Target, UPF0125 protein FMZ60_06590 from Alcaligenaceae (possibly one domain of it): MRPSQGLIAVLVCHAPTDAPPWQQHLEVAAGTTAGQALAASDFAVRFPGRDPWQDGVGIHGNMVGPAQLLKADDRIEIYRSLVFDPMESRRRRAAHRQRKNPDRKP
Starting binder, a 94-residue minibinder: SLKEDAEAYADFLLDLIGDEANSPEAKKALKELEKIFDEFYKKIEDGEDEDDVIIDFADKLDNFQDKLEEKGLQKPGRSNEIYAAIPYFEKKLQ

This is the structural model for those sequences.
């Protein structure tokens, strides 16, 4: 007889662009979906006005929908859009070094 | 503080990468990332110039992400998570 009833432990995490990453450990009923777990989490209080599904949600790096059934030790990853150009970032870092070391000239 | 933010990102990214570190290549990548954070912490604790520390850290994360992509160690849903840390810390530059 398998114990399929009771609580399972899961982790919710999110790395916004303008604040450090946030994590929350939850205990939820067996049979809980990803959508239910996110609704039970502090995400809405922590990130007001934000839809966690807008840019995707993953479990262990694989994209899922709200109906996805959770397993114990699942990590629910709330993604966000990223407007990021690595070459511009490299140029900005190089330019910043030049400003801090002004003995260099154009 | 810079140290607290570094700890939050270390916890997040090391857990993310470590979650699937089942191959020798993935375990090596996890160790490389640990080293990047250890160096970041040490420089912060040693009182090195914050801008220099941030730039060095961002350079190392950038290179690390390139290596993950070359080795095919990125999951589809996670492809931007390391890159997301870079602009956060870059905003702290003077």
């Amino acid at each position: 007889m398998r114990p399929s009833q009771g609580l399972i432990a899961v982790l919710v995490c999110h790395a916004p662009t303008d604040a450090p990453p946030w994590q929350q450990h939850l205990e939820v009923a067996a049979g809980t979906t990803a959508g239910q777990a996110l609704a039970a989490s502090d995400f809405a209080v922590r990130f007001p006005g934000r839809d966690p599904w807008q840019d995707g949600v993953g479990i262990h790096g694989n994209m899922v929908g709200p109906a996805q059934l959770l397993k114990a030790d699942d990590r629910i990853e709330i993604y966000r859009s990223l407007v990021f150009d690595p070459m511009e970032s490299r140029r900005r870092r190089a330019a910043h070094r030049q400003r801090k070391n002004p003995d260099r000239k154009p | 503080s810079l140290k607290e933010d570094a700890e939050a990102y270390a916890d997040f990214l090391l857990d993310l990468i470590g979650d699937e570190a089942n191959s020798p290549e993935a375990k090596k990548a996890l160790k490389e990332l640990e080293k990047i954070f250890d160096e970041f912490y040490k420089k912060i604790e040693d009182g090195e110039d914050e801008d220099d520390v941030i730039i060095d850290f961002a350079d190392k994360l950038d290179n690390f992400q390139d290596k993950l992509e070359e080795k095919g160690l990125q999951k589809p849903g996670r492809s931007n998570e390391i890159y997301a840390a870079i602009p956060y810390f870059e905003k702290k530059l003077q």

The binder is a small bundle of four helices. Its helix 1 lies against the target's strand residues L11, C13, H14, R75 and E77 and the loop from A15 to P21. Helix 3 runs beside a strongly basic target helix that includes R90, R93, H96, R97 and K100. Helix 4 and the loop before it cover H60, G61, Y79, R80, L82 and F84. So the site is part greasy, part densely positive. Every structure here is a model, and whether a change strengthens, weakens or preserves binding is likewise judged by computation, not measured. Each trial alters the parent sequence, meaning the best design so far, in several places at once.

Trial 1: In which direction do D59K and G77L, made together, push binding?
Result: Downward, by a large predicted margin, so the parent sequence stays. D59, on helix 3, forms salt bridges with the target's R93 and R97. G77, in the loop before helix 4, uses its backbone to hydrogen-bond G61 and Y79. The variant has no reliable modelled pose, so its new contacts can't be read. A likely problem is charge, since K59 would bring a positive group to two arginines. How much G77L adds is unknown.

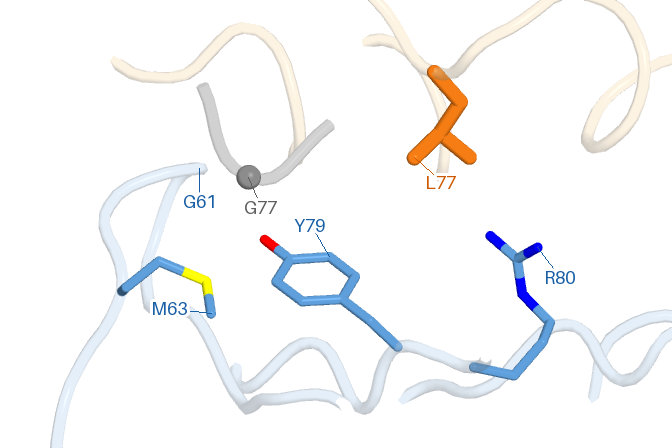
G77L, with the old side chain in gray, the new one in orange and target residues G61, M63, Y79 and R80 in blue; the variant is laid onto the earlier design's pose. These views use one predicted model apiece and draw its polar contacts as dashes; the text counts only contacts that most of the models share.

Trial 2: Would ordering I86D with Y88S give me a better binder than I have now?
Result: No, a far worse binder, according to the prediction, and the parent sequence is kept. Both residues sit on helix 4. I86 rests against the target's F84, while Y88 covers D18, A19 and P20. The model can't place the variant with confidence. Both changes trade a large, mostly nonpolar side chain for a small polar one, which probably suits these surfaces poorly, though the pair can't be separated.

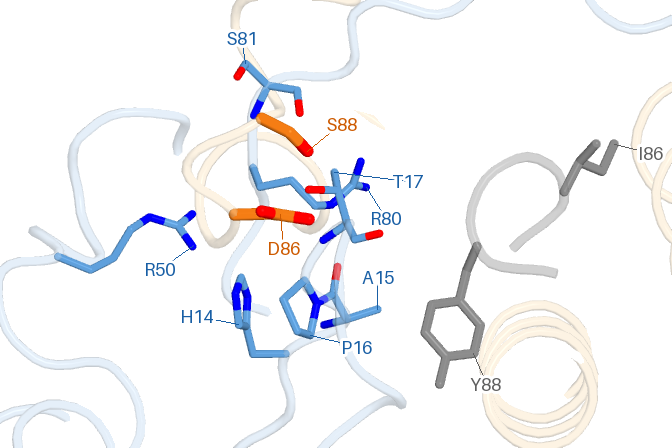
Y88S and I86D, laid onto the earlier design's pose, with target residues including A15, P16, T17 and R80.

Trial 3: Would the variant with F12A, D62S and P76I be a stronger or a weaker candidate for binding the target?
Result: Much weaker, it seems from the modelling, and it is not carried forward. F12, on helix 1, sits against the target's C13, A15 and P21. D62, on helix 3, makes salt bridges with R90 and R93. P76, in the loop before helix 4, only grazes G61. No trustworthy pose emerges for the variant. Alanine lacks the aromatic ring that fills the space by C13, a plausible part of the loss, but D62S also removes a useful charge.

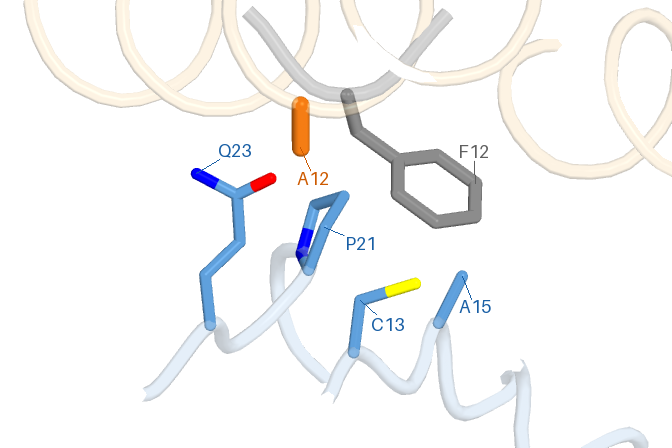
F12A, laid onto the earlier design's pose, with target residues C13, A15, P21 and Q23.

Trial 4: In which direction does the combination Y9V, D15L and D52Y push binding?
Result: Strongly downward, as predicted, leaving the parent sequence unchanged. Y9 and D15 are on helix 1. Y9 covers the target's P20 and P21, and D15 makes a hydrogen bond to R75 through its backbone. D52, on helix 3, lies at the edge of K100's reach. The variant's own contacts can't be trusted. One reasonable suspicion is that two negative side chains disappear near positive target residues. The trial doesn't say which change matters most.

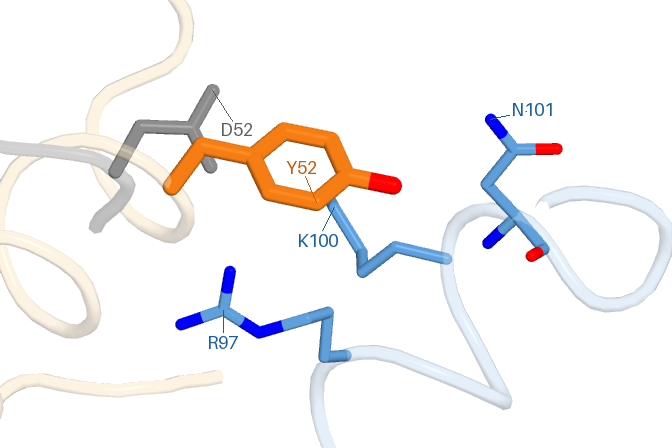
D52Y, with target residues R97, K100 and N101.

Trial 5: Would ordering E81A, Y83N and Y88K together give me a better binder?
Result: No, a far worse one by prediction, and the parent sequence stands. All three positions are on helix 4. E81 forms a salt bridge with the target's R80, Y83 lies against F84 and P86, and Y88 covers D18, A19 and P20. Again there is no dependable pose to compare. The changes remove one negative charge and two aromatic rings, and losing that mix probably hurts, with no way to rank the three.

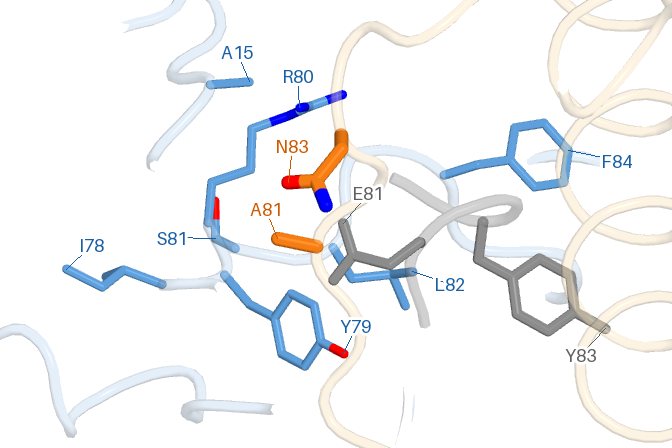
E81A and Y83N, with target residues including Y79, R80, L82 and F84.

Trial 6: Would the I17V, I44L and E45D variant be a stronger or a weaker candidate?
Result: Stronger, it seems, by a plain predicted step, and it becomes the parent sequence. I17 is on helix 1, I44 and E45 on helix 2, and none of them has lasting contact with the target before or after. Nearby, D15 now forms a salt bridge with R75 and F12's backbone hydrogen-bonds that same arginine, while D19 loses its salt bridge there and L16 leaves E77. These shifts don't clearly explain the gain, and no single change can claim it.

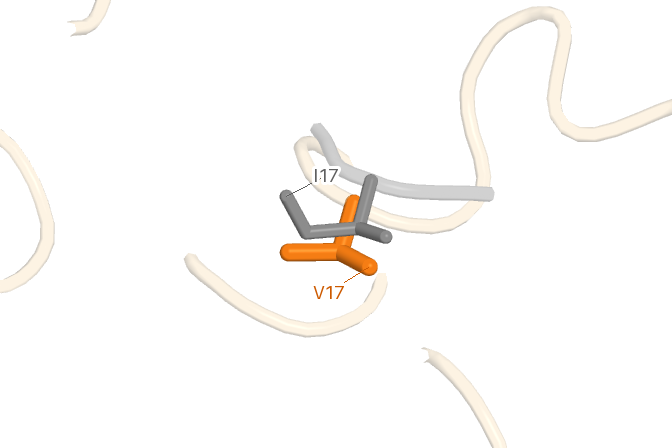
I17V on helix 1, with no target residue close enough to be drawn.

Trial 7: In which direction do F12L and D62Q push binding?
Result: Downward, and far, in the prediction, so neither is kept. L12 still touches the target's C13 and P21 but gives up A15 and the backbone hydrogen bond to R75. Q62 hydrogen-bonds R93 and the backbone of P86, replacing the salt bridges that D62 made with R90 and R93. Glutamine is neutral, so it probably answers those arginines less well than aspartate. The loss of F12's ring is mixed into the same result.

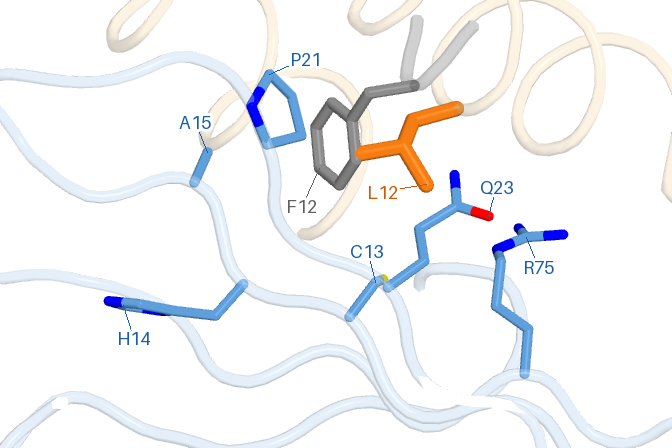
F12L, with target residues including C13, A15, P21 and R75.

Trial 8: Would ordering F12Q, K75L and Y88Q give me a better binder than the parent sequence?
Result: No, the predicted binder is far worse, and the parent sequence remains. F12 lies against C13, A15 and P21 of the target, and Y88 against D18, A19 and P20. K75, in the loop before helix 4, uses its side chain to hydrogen-bond the backbone of H60. The variant's pose is too uncertain to interpret. Glutamine has no aromatic ring, so two ring contacts are probably lost, while K75L may add its own cost.

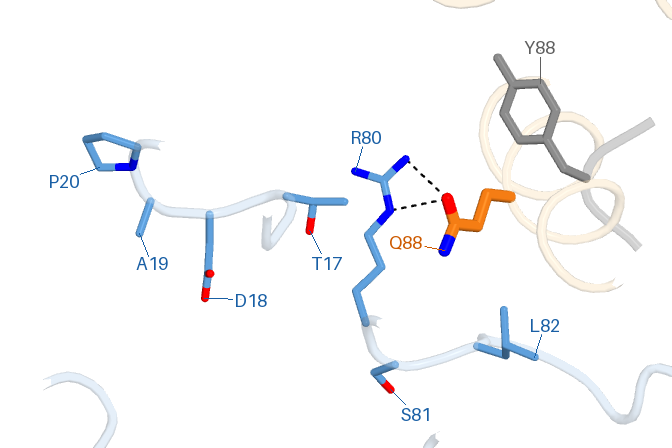
Y88Q, with target residues including D18, A19, P20 and R80.

Trial 9: Would a variant with D5L, F12Y and R78K be a stronger or a weaker candidate?
Result: Far weaker, the modelling suggests, and it is set aside. D5 and F12 are on helix 1, where D5 touches the target's P20. R78, on helix 4, lies over H60 and G61 and forms a salt bridge with E77. On paper two of these changes are mild, since tyrosine keeps a ring and lysine keeps a positive charge. Tyrosine does add a polar hydroxyl beside a largely nonpolar patch, which may be a handicap. With no firm pose, the contacts can't settle it.

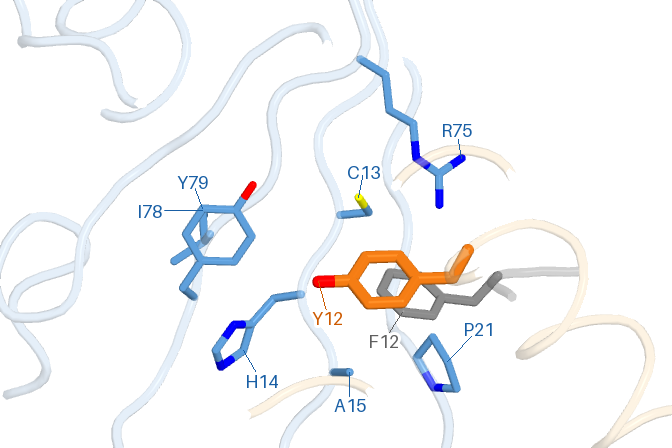
F12Y, with target residues including C13, A15, P21 and R75.

Trial 10: In which direction does the set L16S, D52E and P76I push binding?
Result: Steeply downward, by prediction, and the parent sequence stays. On helix 1, L16 rests against the target's R75, and S16 has no lasting contact. On helix 3, E52 gives up D52's salt bridge with K100 and only brushes N101, although neighboring D51 now pairs with K100. I76 stays clear of the target, as P76 does. Serine is probably too small to replace leucine's contact, but D19 also loses its hydrogen bond to H60, so the cause is shared or unclear.

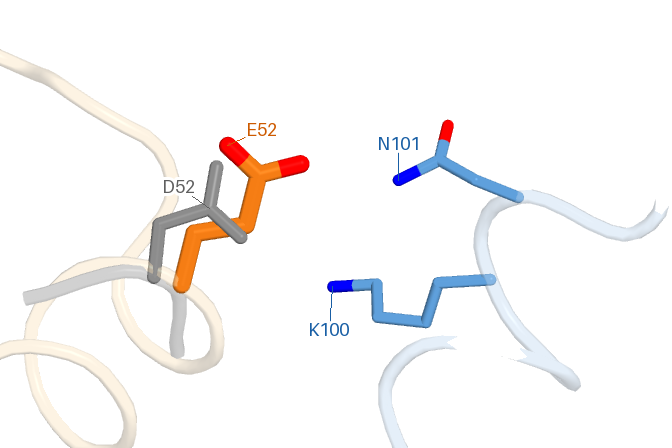
D52E, with target residues K100 and N101.

Trial 11: Would ordering A8I, F12L and D51N give me a better binder?
Result: No, a worse binder, by a plain predicted margin, so the parent sequence holds. On helix 1, I8 gains contact with the target's P21, W22 and Q23, where A8 makes only slight contact. L12 keeps C13 and adds E77 but leaves A15 and P21. On helix 3, N51 loses both the hydrogen bond and the contact that D51 has with H96. The larger side chain at position 8 probably doesn't repay those losses.

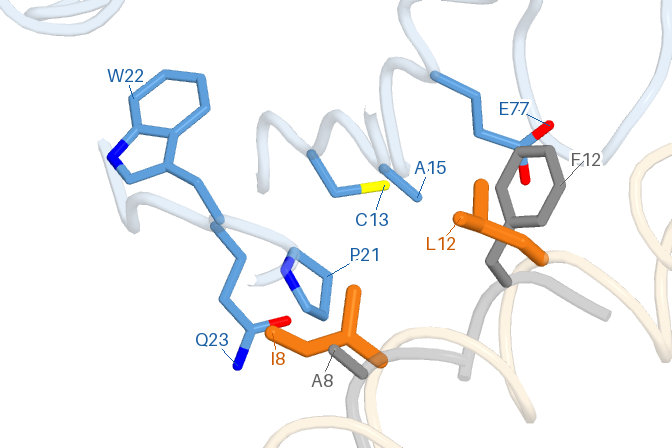
F12L and A8I, with the old binder laid onto the new pose and target residues including C13, A15, P21 and W22.

Trial 12: Would the Y9F, E20K and E81L variant be a stronger or a weaker candidate for binding the target?
Result: Much weaker, as modelled, and it isn't adopted. F9 keeps P21 but loses contact with P20 and the side-chain hydrogen bond to the backbone of A19. K20, also on helix 1, moves away from H60. On helix 4, L81 loses E81's salt bridge with R80 and its contact with Y79. Leucine has no charge to offer R80, a likely weakness, but the other two changes may contribute.

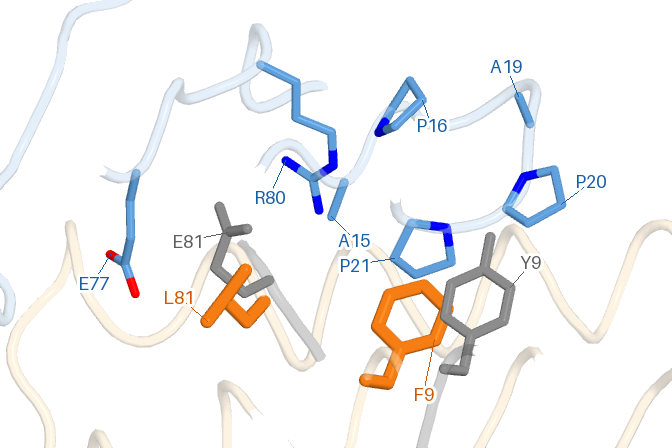
Y9F and E81L, with target residues including A19, P20, P21 and R80.

Trial 13: In which direction do Y41I, E70K and Q74M push binding?
Result: Upward, by a plain predicted step, and all three are carried forward. Y41 is on helix 2, E70 on helix 3 and Q74 in the loop that follows. None has lasting contact with the target, before or after. Elsewhere, the interface actually loses Y9's hydrogen bond to A19, F12's backbone hydrogen bond to R75 and D66's salt bridge with R90. The contacts therefore don't explain the improvement.

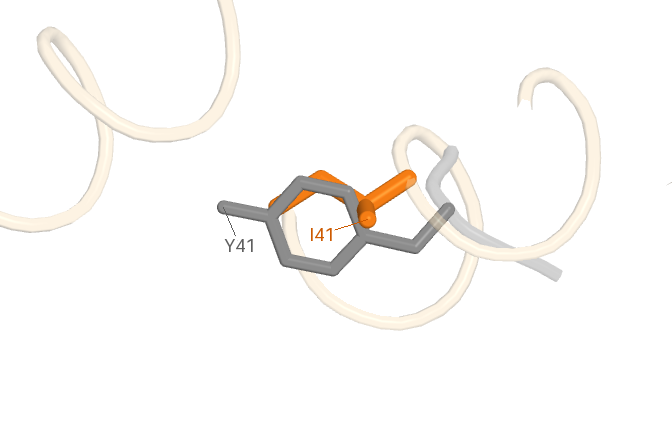
Y41I on helix 2, with no target residue close enough to be drawn.

Trial 14: Would ordering A26Q with P87G give me a better binder than I have now?
Result: Yes, a better binder, the prediction says, and this pair joins the parent sequence. A26, on helix 2, is away from the target and stays so as Q26. P87, on helix 4, lies against the target's F84, and the smaller G87 only skims it. Nearby, A84 gains contact with L82, while N80 loses a backbone hydrogen bond to R80 and E81 loses Y79. That mixed picture doesn't account for the gain or show which change brings it.

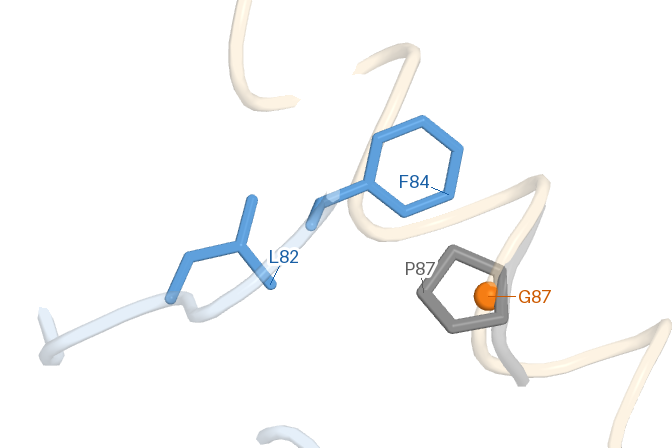
P87G, with target residues L82 and F84.

Trial 15: Would the E81W and A84I variant be a stronger or a weaker candidate?
Result: Far weaker, it seems from the prediction, and the parent sequence is retained. Both positions are on helix 4. W81 touches the target's A15, E77 and Y79 but has no salt bridge with R80, and I84 rests on R80 instead of L82. F12 also leaves A15, and D19 loses its hydrogen bond to H60. Tryptophan's added contacts probably don't compensate for the missing negative charge, though A84I may share the blame.

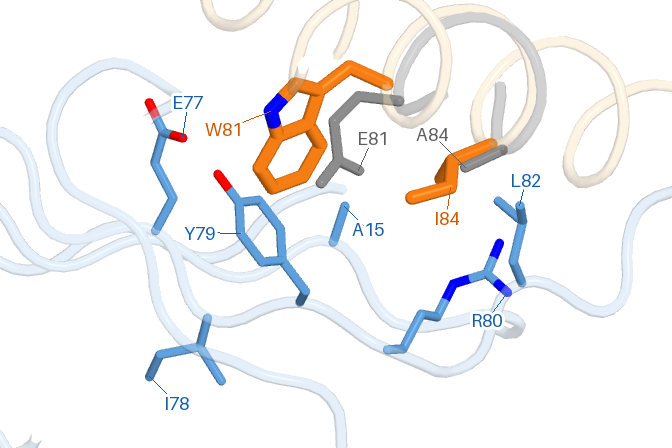
E81W and A84I, with target residues including A15, E77, Y79 and R80.

Trial 16: In which direction do D15E and A84S push binding?
Result: Downward, by a plain predicted margin, so neither is kept. E15 retains the salt bridge with the target's R75. S84 exchanges contact with L82 for a hydrogen bond to R80. Y9 regains P20 and the backbone of A19, but K91 loses its hydrogen bond to the backbone of T17. Serine, being polar, is perhaps a poorer neighbor for L82 than alanine, yet the contacts leave the result only partly explained.

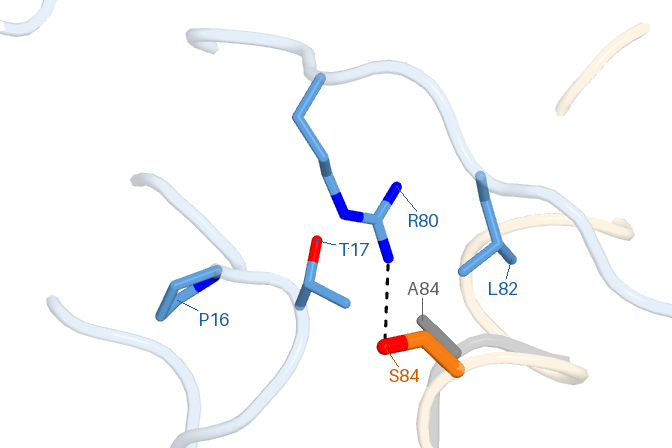
A84S, with target residues P16, T17, R80 and L82.

The best design overall is the parent sequence formed in trial 14. It carries I17V, A26Q, Y41I, I44L, E45D, E70K, Q74M and P87G, and is predicted to bind far better than the starting binder.

Final binder: SLKEDAEAYADFLLDLVGDEANSPEQKKALKELEKIFDEFIKKLDDGEDEDDVIIDFADKLDNFQDKLEKKGLMKPGRSNEIYAAIGYFEKKLQ

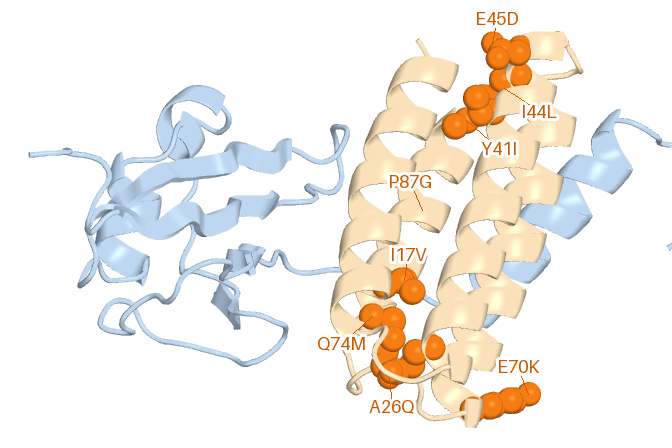
The whole final complex, with the target in pale blue, the binder in pale orange and the side chains that differ from the start as orange spheres.

What does this target want from a binder? The predictions favor an aromatic, nonpolar side chain at position 12, against C13, A15 and P21: alanine, leucine, glutamine and tyrosine all appear only in weaker variants. They also favor keeping Y9 and Y88 by the proline-containing loop, and Y83 and I86 near F84.

Facing the basic helix, they favor negative side chains at D51, D52, D59 and D62. E81 plays the same part for R80, and alanine, leucine and tryptophan there all come with large predicted losses. Charge alone may not be enough: D52E, D15E and R78K keep their charge, yet each belongs to a weaker set. Small A84 also looks worth keeping beside L82.

What to avoid, then, is positive charge facing the arginines, polar replacements on the greasy patches, and extra bulk added merely to gain contact. The predicted gains come mostly from positions away from the target, for reasons the contacts don't show. Because changes were always tested in groups, each of these lessons is a lean, not a proof, and single changes would be the natural way to test them.